# Side-chain preferences at a nanobody interface with a DUF2750 protein

A glutamate projects from a helix of the target, a DUF2750 domain-containing protein from Cytophagales, and pairs with two lysines of the starting nanobody at once.

Target sequence: MKAKKGSLNPSTVQEIPLALSKENVKWLLKDIINGQSKYTHFDFAEWCYRQMAPIIQQDIELEDIGIESDVWEVICDVDAQWELFLVNTLPHQELIRADFSQVRLPLDWFSSWYKKLEK

Starting binder sequence: DVQLVESGGGLVQPGGSLRLSCAASGRTFSIKIMGWFRQAPGKEREFIGAIAWGLDNAYYALSEKGRFTISRDNSKNTLYLQMNSLRPEDTAVYYCAAKYFGLSNDENYFDYWGQGTLVTVSS

Computed backbone of the complex, before any changes:
């Protein structure tokens, strides 16, 4: 269903103009944890997806892309947990509407992801 | 790409328990989500639940119906389904399925499927 990915409702997803790096992922997570982020949880989850999808679609080895393994694991987990949260907490009809800007993950998940990047 | 092999099915009495296993091999790096489905004779395939393939916290597993628990062991690339308090209506072929990152745009489709394992609940 095209409405779940790629956001067919442009007013609900804001682009995050940051490159993938450990520092940027940590900053985004901290901003969310502290309640200071101008981005929704949906914006962040979509950003994680957009960082990883081209790499997977091109069948590139992790060693060749230069991304630290802990960073890769975190953005992949954000994408996976976001999808699981949606399908397990929203009625099917809400999933079709593709407007997830008000969906919020538990904040302790962001703290756990941040902690994985501190080492 | 990915091969999924279910095991642990068999005959069990009502009220009994059974644990199914699904061993994943091949290009497991790309797995985003693994899940369990079942299909009783003459019925459509039914989603049971899924778990993320990510952080060491296996506690992201989501259980359906209160009697079934999904878990994983990343060191063995194995997904589990613990089924308790089994009833005759749980009789079905149980399938393990995997969804890759970035490939599927259909929330109901998984990219790879095992061949299934039969669970029969009968006295």
């Amino acid at each position: 269903m095209k409405a779940k990915k790629g956001s067919l409702n442009p007013s609900t997803v804001q682009e995050i103009p940051l490159a993938l790096s450990k520092e940027n992922v940590k900053w985004l997570l901290k901003d969310i944890i502290n309640g200071q982020s101008k981005y929704t949880h949906f914006d962040f989850a979509e950003w994680c997806y957009r960082q990883m999808a081209p790499i997977i679609q091109q069948d590139i080895e992790l060693e060749d892309i230069g991304i630290e393994s802990d960073v890769w694991e975190v953005i992949c987990d954000v994408d996976a947990q976001w999808e699981l949260f949606l399908v397990n907490t929203l009625p099917h009809q809400e999933l079709i509407r593709a407007d997830f800007s008000q969906v919020r993950l538990p904040l302790d998940w962001f703290s756990s992801w941040y902690k994985k990047l501190e080492k | 790409d990915v091969q999924l092999v279910e095991s642990g099915g068999g005959l069990v009495q009502p009220g009994g328990s059974l644990r199914l296993s699904c061993a994943a091999s091949g290009r497991t790096f790309s797995i985003k989500i693994m899940g369990w489905f079942r299909q009783a004779p003459g019925k459509e395939r039914e989603f049971i639940g899924a778990i993320a393939w990510g952080l060491d916290n296996a506690y992201y597993a989501l259980s359906e119906k209160g009697r079934f628990t999904i878990s994983r062991d990343n060191s063995k690339n194995t997904l589990y389904l613990q089924m308790n308090s089994l009833r005759p209506e749980d009789t079905a072929v149980y399938y393990c399925a995997a969804k890759y990152f970035g490939l599927s745009n259909d929330e109901n489709y998984f990219d790879y499927w095992g061949q299934g394992t039969l669970v029969t609940v009968s006295s």

That glutamate is target E83, and its partners are binder K32 in CDR1 and K99 in CDR3. Numbering runs sequentially along each chain and follows no antibody scheme. All structures and binding outcomes here are predicted rather than measured. Each trial mutates the best design so far, called the baseline, and is compared with it.

## CDR3 near target I56 and Q57

In trial 1, F101L is predicted to weaken binding. Binder F101, in CDR3, lies against target M52, I56, C76 and D79, whereas the leucine variant cannot be placed reliably. The aromatic ring may cover this largely nonpolar patch better than a smaller side chain can. F101 stays.

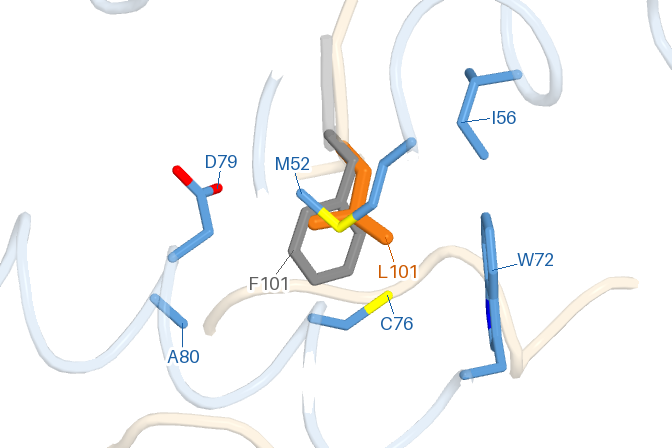
F101L is shown beside target M52, I56, C76 and D79, with the old side chain in gray, the new one in orange and target residues in blue. Dashes in these pictures mark polar contacts in a single prediction; some don't hold up in repeat predictions, and the text doesn't count them.

Compared with the baseline, the binder carrying Y100K in trial 2 shows a predicted gain in affinity. The CDR3 tyrosine has no consistent partner, and the lysine only grazes target I56. A flexible, positive side chain may suit this acidic site, although no salt bridge appears. Y100K is carried forward.

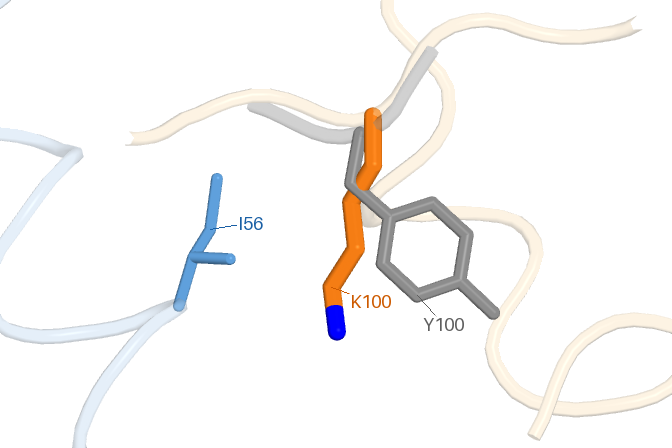
Y100K is shown beside target I56.

Trial 3, L103V, has an unfavorable predicted effect on binding. The CDR3 leucine just reaches target Y49 and Q57, while the shorter valine holds no stable contact and the binder shifts position. Reach may therefore matter here. The mutation is dropped.

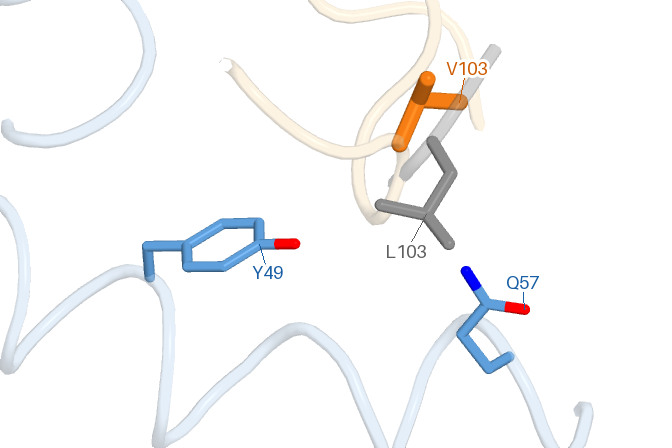
L103V is shown with target Y49 and Q57.

## CDR2 at the tryptophan patch

In trial 4, L55H is predicted to weaken binding greatly. Binder L55, in CDR2, nestles against target Q81, W109 and W113 while its backbone hydrogen-bonds to D77 and Q81. With histidine, no dependable binding arrangement emerges. The polar ring is probably a poor replacement for an aliphatic chain between these residues, and L55 is retained.

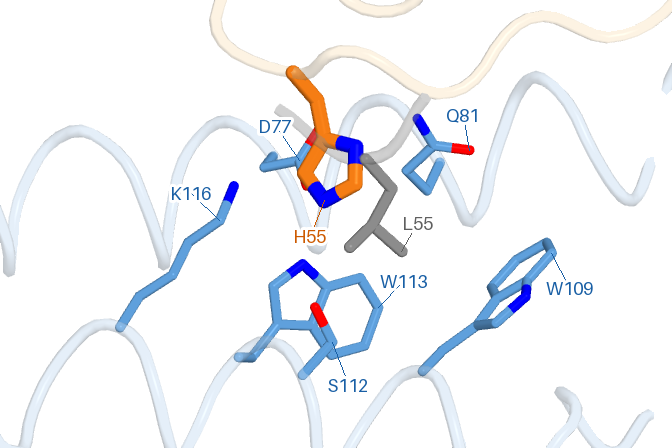
L55H is shown among target D77, Q81, W109 and W113.

## CDR3 at the target's N terminus and helices

Relative to the baseline, N108E in trial 5 brings a computed gain in affinity. Both the old and new CDR3 side chains merely brush target K2. Attraction between glutamate and that lysine is plausible, but the contacts at this stage do not establish it. N108E joins the baseline.

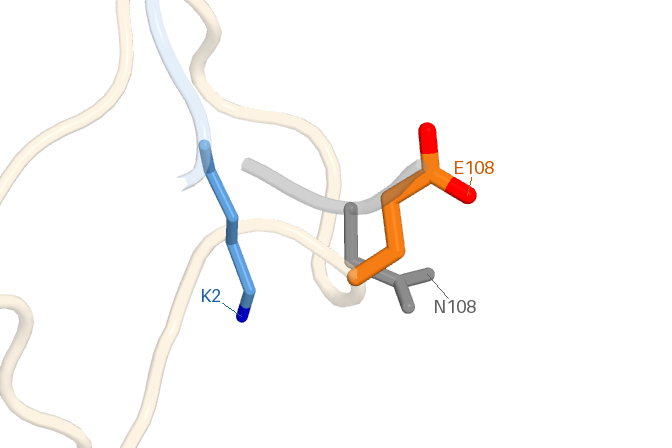
N108E is shown beside target K2.

Trial 6 applies F101L to this updated baseline, with an unfavorable predicted effect. Binder F101 now rests on target Y49, A53 and I56, whereas leucine meets M52, I56 and C76 in a shifted complex. Binder K100 also loses target I56, and binder L103 loses target E83 and V87, suggesting that the ring helps position the loop. F101 remains.

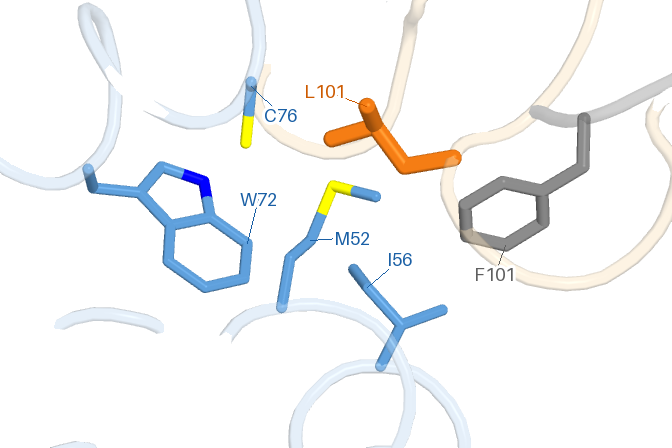
F101L is shown near target M52, I56, W72 and C76, with the old binder superimposed on the new pose.

## Contacts around target N88, I56 and V87

In trial 7, Y59H is predicted to weaken binding. Binder Y59, in CDR2, covers target L84 and N88. Histidine keeps the N88 contact and adds a hydrogen bond there, but it gives up L84, and binder N105 loses its own bond to N88. The new bond apparently does not repay these losses, so the tyrosine is kept.

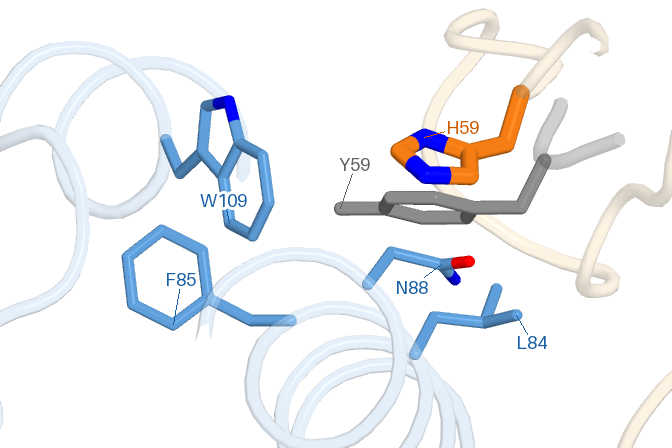
Y59H is shown with target L84, F85, N88 and W109.

Against the baseline, the binder carrying S30I in trial 8 shows higher predicted affinity. This CDR1 position contacts target I56 both before and after mutation. Isoleucine probably offers that nonpolar residue a better matching surface than the small, polar serine does. S30I is adopted.

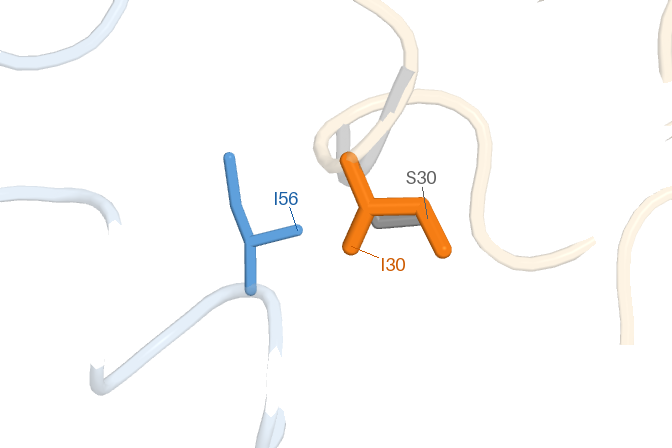
S30I is shown beside target I56.

Trial 9, F101L with I30 in place, is computed to be unfavorable for binding. The phenylalanine spans target K5, Y49, A53 and I56, of which leucine retains only I56. Elsewhere, binder K32 trades target M52 for A80, binder R27 loses its salt bridge to target E61, and binder Y59 leaves target L84. Reduced coverage is a likely cause, and the baseline stands.

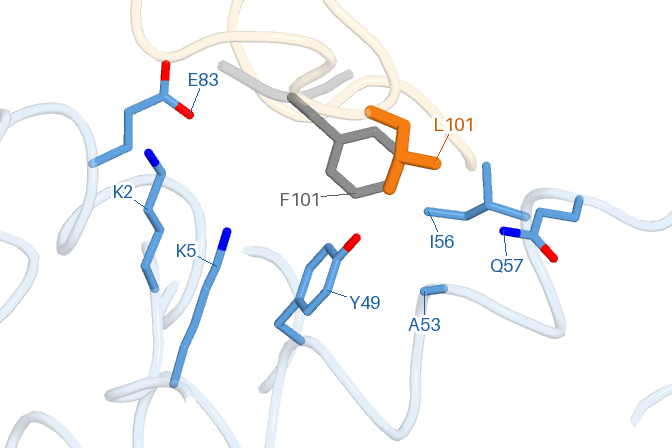
F101L is shown with target K5, Y49, A53 and I56.

In trial 10, S104G is predicted to leave binding about the same. The CDR3 serine lightly touches target V87, and glycine is similarly marginal against E83 and V87. Binder R27 loses its salt bridge to target D59 and binder L103 parts from target F100, with little apparent net cost. S104 is kept.

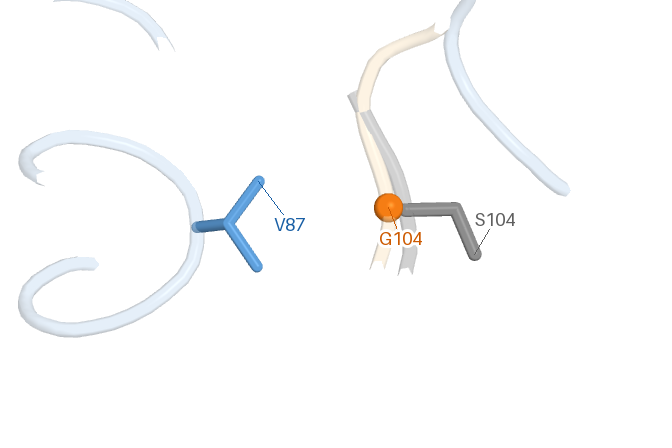
S104G is shown beside target V87.

## CDR1 and the acidic surface

Compared with the baseline, R27L in trial 11 brings a large predicted loss of affinity. Binder R27, in CDR1, forms salt bridges with target D59 and E61 and hydrogen-bonds to the backbone of I60. A leucine side chain can do neither, which probably explains why this variant finds no reliable placement. The arginine stays.

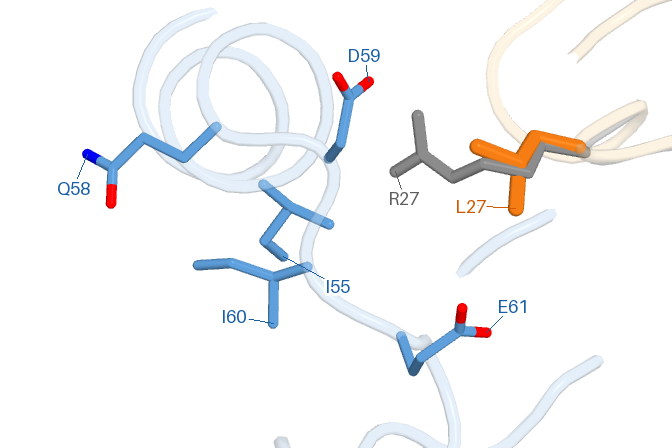
R27L is shown with target Q58, D59, I60 and E61.

Trial 12, M34S, has a favorable predicted effect on binding. Neither residue at this CDR1 position consistently touches the target, and binder R27 loses its salt bridge to target D59. The contacts do not explain the gain. M34S is carried forward.

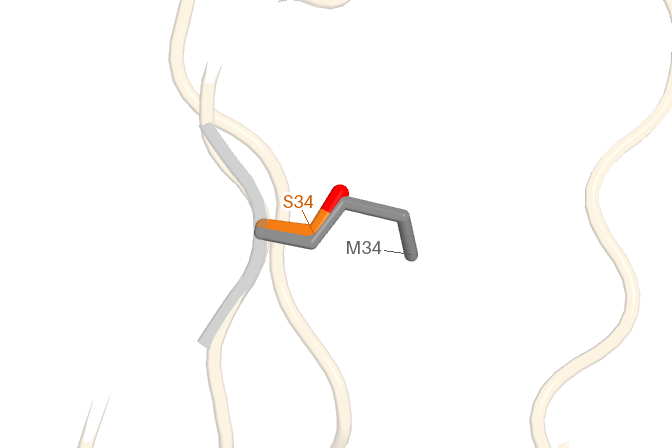
M34S is shown with no target residue close enough to draw.

In trial 13, I33E is predicted to weaken binding severely. Binder I33, in CDR1, sits against target A80 and L84, whereas glutamate brings a negative charge close to target E83. The complex shifts: binder K100 loses target I56, and binder F101 exchanges target Y49 and A53 for M52 and C76. Repulsion and lost nonpolar packing probably both contribute. The mutation is discarded.

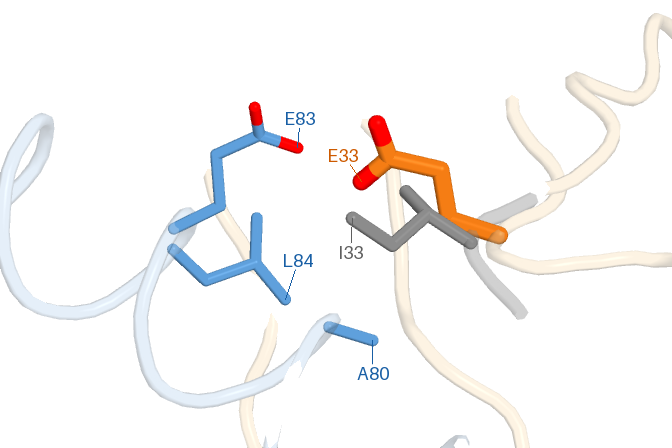
I33E is shown with target A80, E83 and L84.

## CDR2 and CDR3 across the helical face

Relative to the baseline, the binder carrying K100R in trial 14 shows essentially no change in predicted affinity. Both CDR3 side chains lie against target I56, suggesting that either long, positive residue serves. K100 is retained.

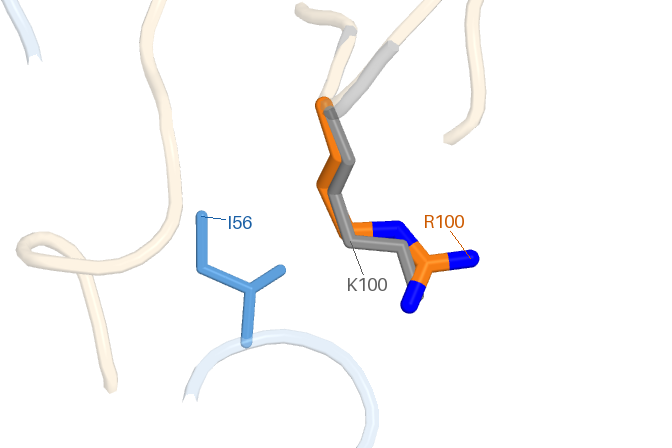
K100R is shown beside target I56.

Trial 15, L55I, is computed to be unfavorable for binding. The CDR2 backbone still bonds to target D77 and Q81, and the side chain still meets W109 and W113, but it exchanges packing against Q81 for S112. As the binder shifts, its F29 loses a backbone hydrogen bond to target W72, and its I33 and K100 lose target A80 and I56, respectively. New contacts at binder K32 and F101 seem not to compensate. Because the two residues are isomers, shape likely matters as well as hydrophobicity. L55 remains.

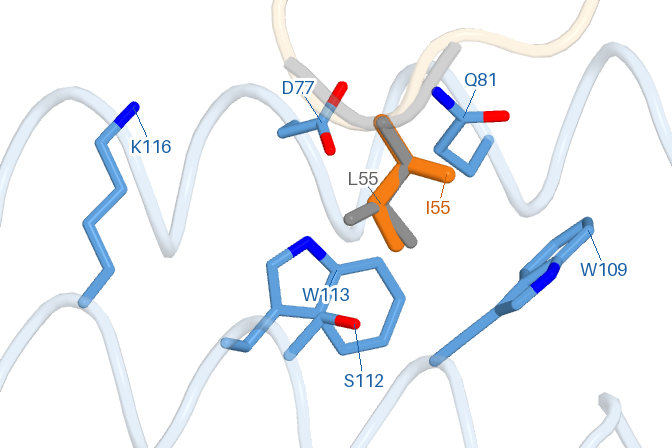
L55I is shown among target D77, Q81, W109, S112 and W113.

In trial 16, F101L + L103F + S104G + N105L is predicted to strengthen binding. All four mutations lie in CDR3. Binder L101 keeps target A53 and I56 and trades Y49 for Q57. Binder F103 keeps target E83, L86 and V87 and trades target F100 for A3. Where serine only grazed target V87, binder G104 forms a backbone hydrogen bond to target E83. Binder L105 gives up the asparagine's hydrogen bond to target N88 and skims M1, E83, L84 and V87.

Outside this loop, binder R27 regains its salt bridge to target D59 but loses a bond to the backbone of target Q58. Binder N57 gains packing against target Q81, while binder Y59 loses target L84. No single mutation can be credited. On earlier baselines, F101L alone is predicted to be unfavorable and S104G neutral, so their effects may depend on their neighbors. All four enter the baseline.

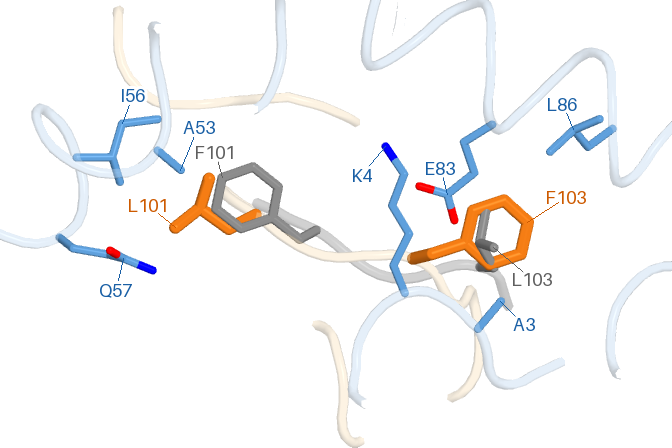
L103F and F101L are shown with target A3, A53, I56, Q57, E83 and L86.

## CDR3 beside target M1

Compared with the baseline, D106S in trial 17 leaves predicted affinity about the same. The CDR3 aspartate hydrogen-bonds to the backbone of target M1, while serine has no lasting contact. This bond to the end of the chain may contribute little. D106 is kept.

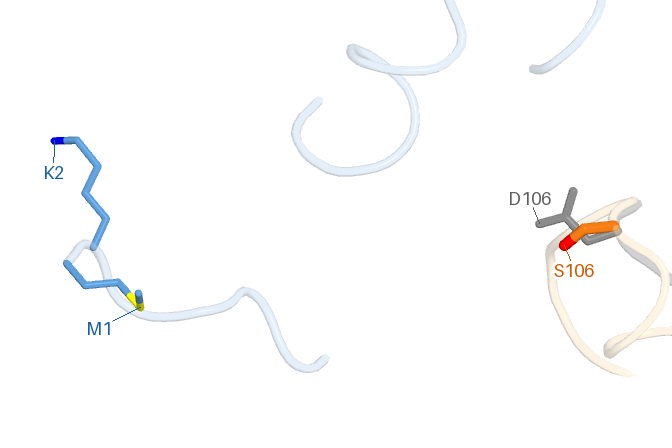
D106S is shown with target M1 and K2.

## The whole interface

The best design is that of trial 16, which carries S30I + M34S + Y100K + F101L + L103F + S104G + N105L + N108E. It is predicted to bind far better than the starting nanobody, and its interface is modelled with confidence.

Final binder sequence: DVQLVESGGGLVQPGGSLRLSCAASGRTFIIKISGWFRQAPGKEREFIGAIAWGLDNAYYALSEKGRFTISRDNSKNTLYLQMNSLRPEDTAVYYCAAKKLGFGLDEEYFDYWGQGTLVTVSS

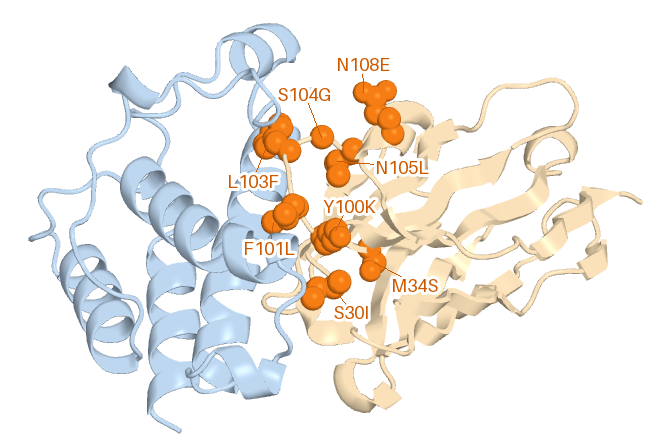
The final complex is shown with the target in pale blue, the binder in pale orange and the side chains that differ from the start as orange spheres.

The predictions favor a binder that pairs positive charge with the target's acidic residues: binder R27 with target D59 and E61, binder K32 with target D79 and E83, and binder K99 with target E83. The two lysines are never mutated, so their importance is inferred from contacts alone. At the target's N terminus the charges are reversed, and binder E108 forms a salt bridge with target K2 in the final model.

Between these charges, the predictions favor well-fitted hydrophobic side chains: binder L55 against target W109 and W113, binder I33 against target A80 and L84, and the ring of binder Y59 near target N88. Target I56 is best served by isoleucine at binder position 30 and lysine or arginine at 100. Binder position 101 prefers phenylalanine to leucine as a single change, yet L101 with F103, G104 and L105 gives the best predicted loop. Serine is favored at binder position 34 for reasons the contacts do not reveal.

The predictions argue most strongly against replacing binder R27 with a nonpolar residue, putting histidine at 55, or placing an acid at 33 next to target E83. They also disfavor the seemingly conservative L55I and L103V, which suggests that this target needs hydrophobic side chains of a particular shape and reach.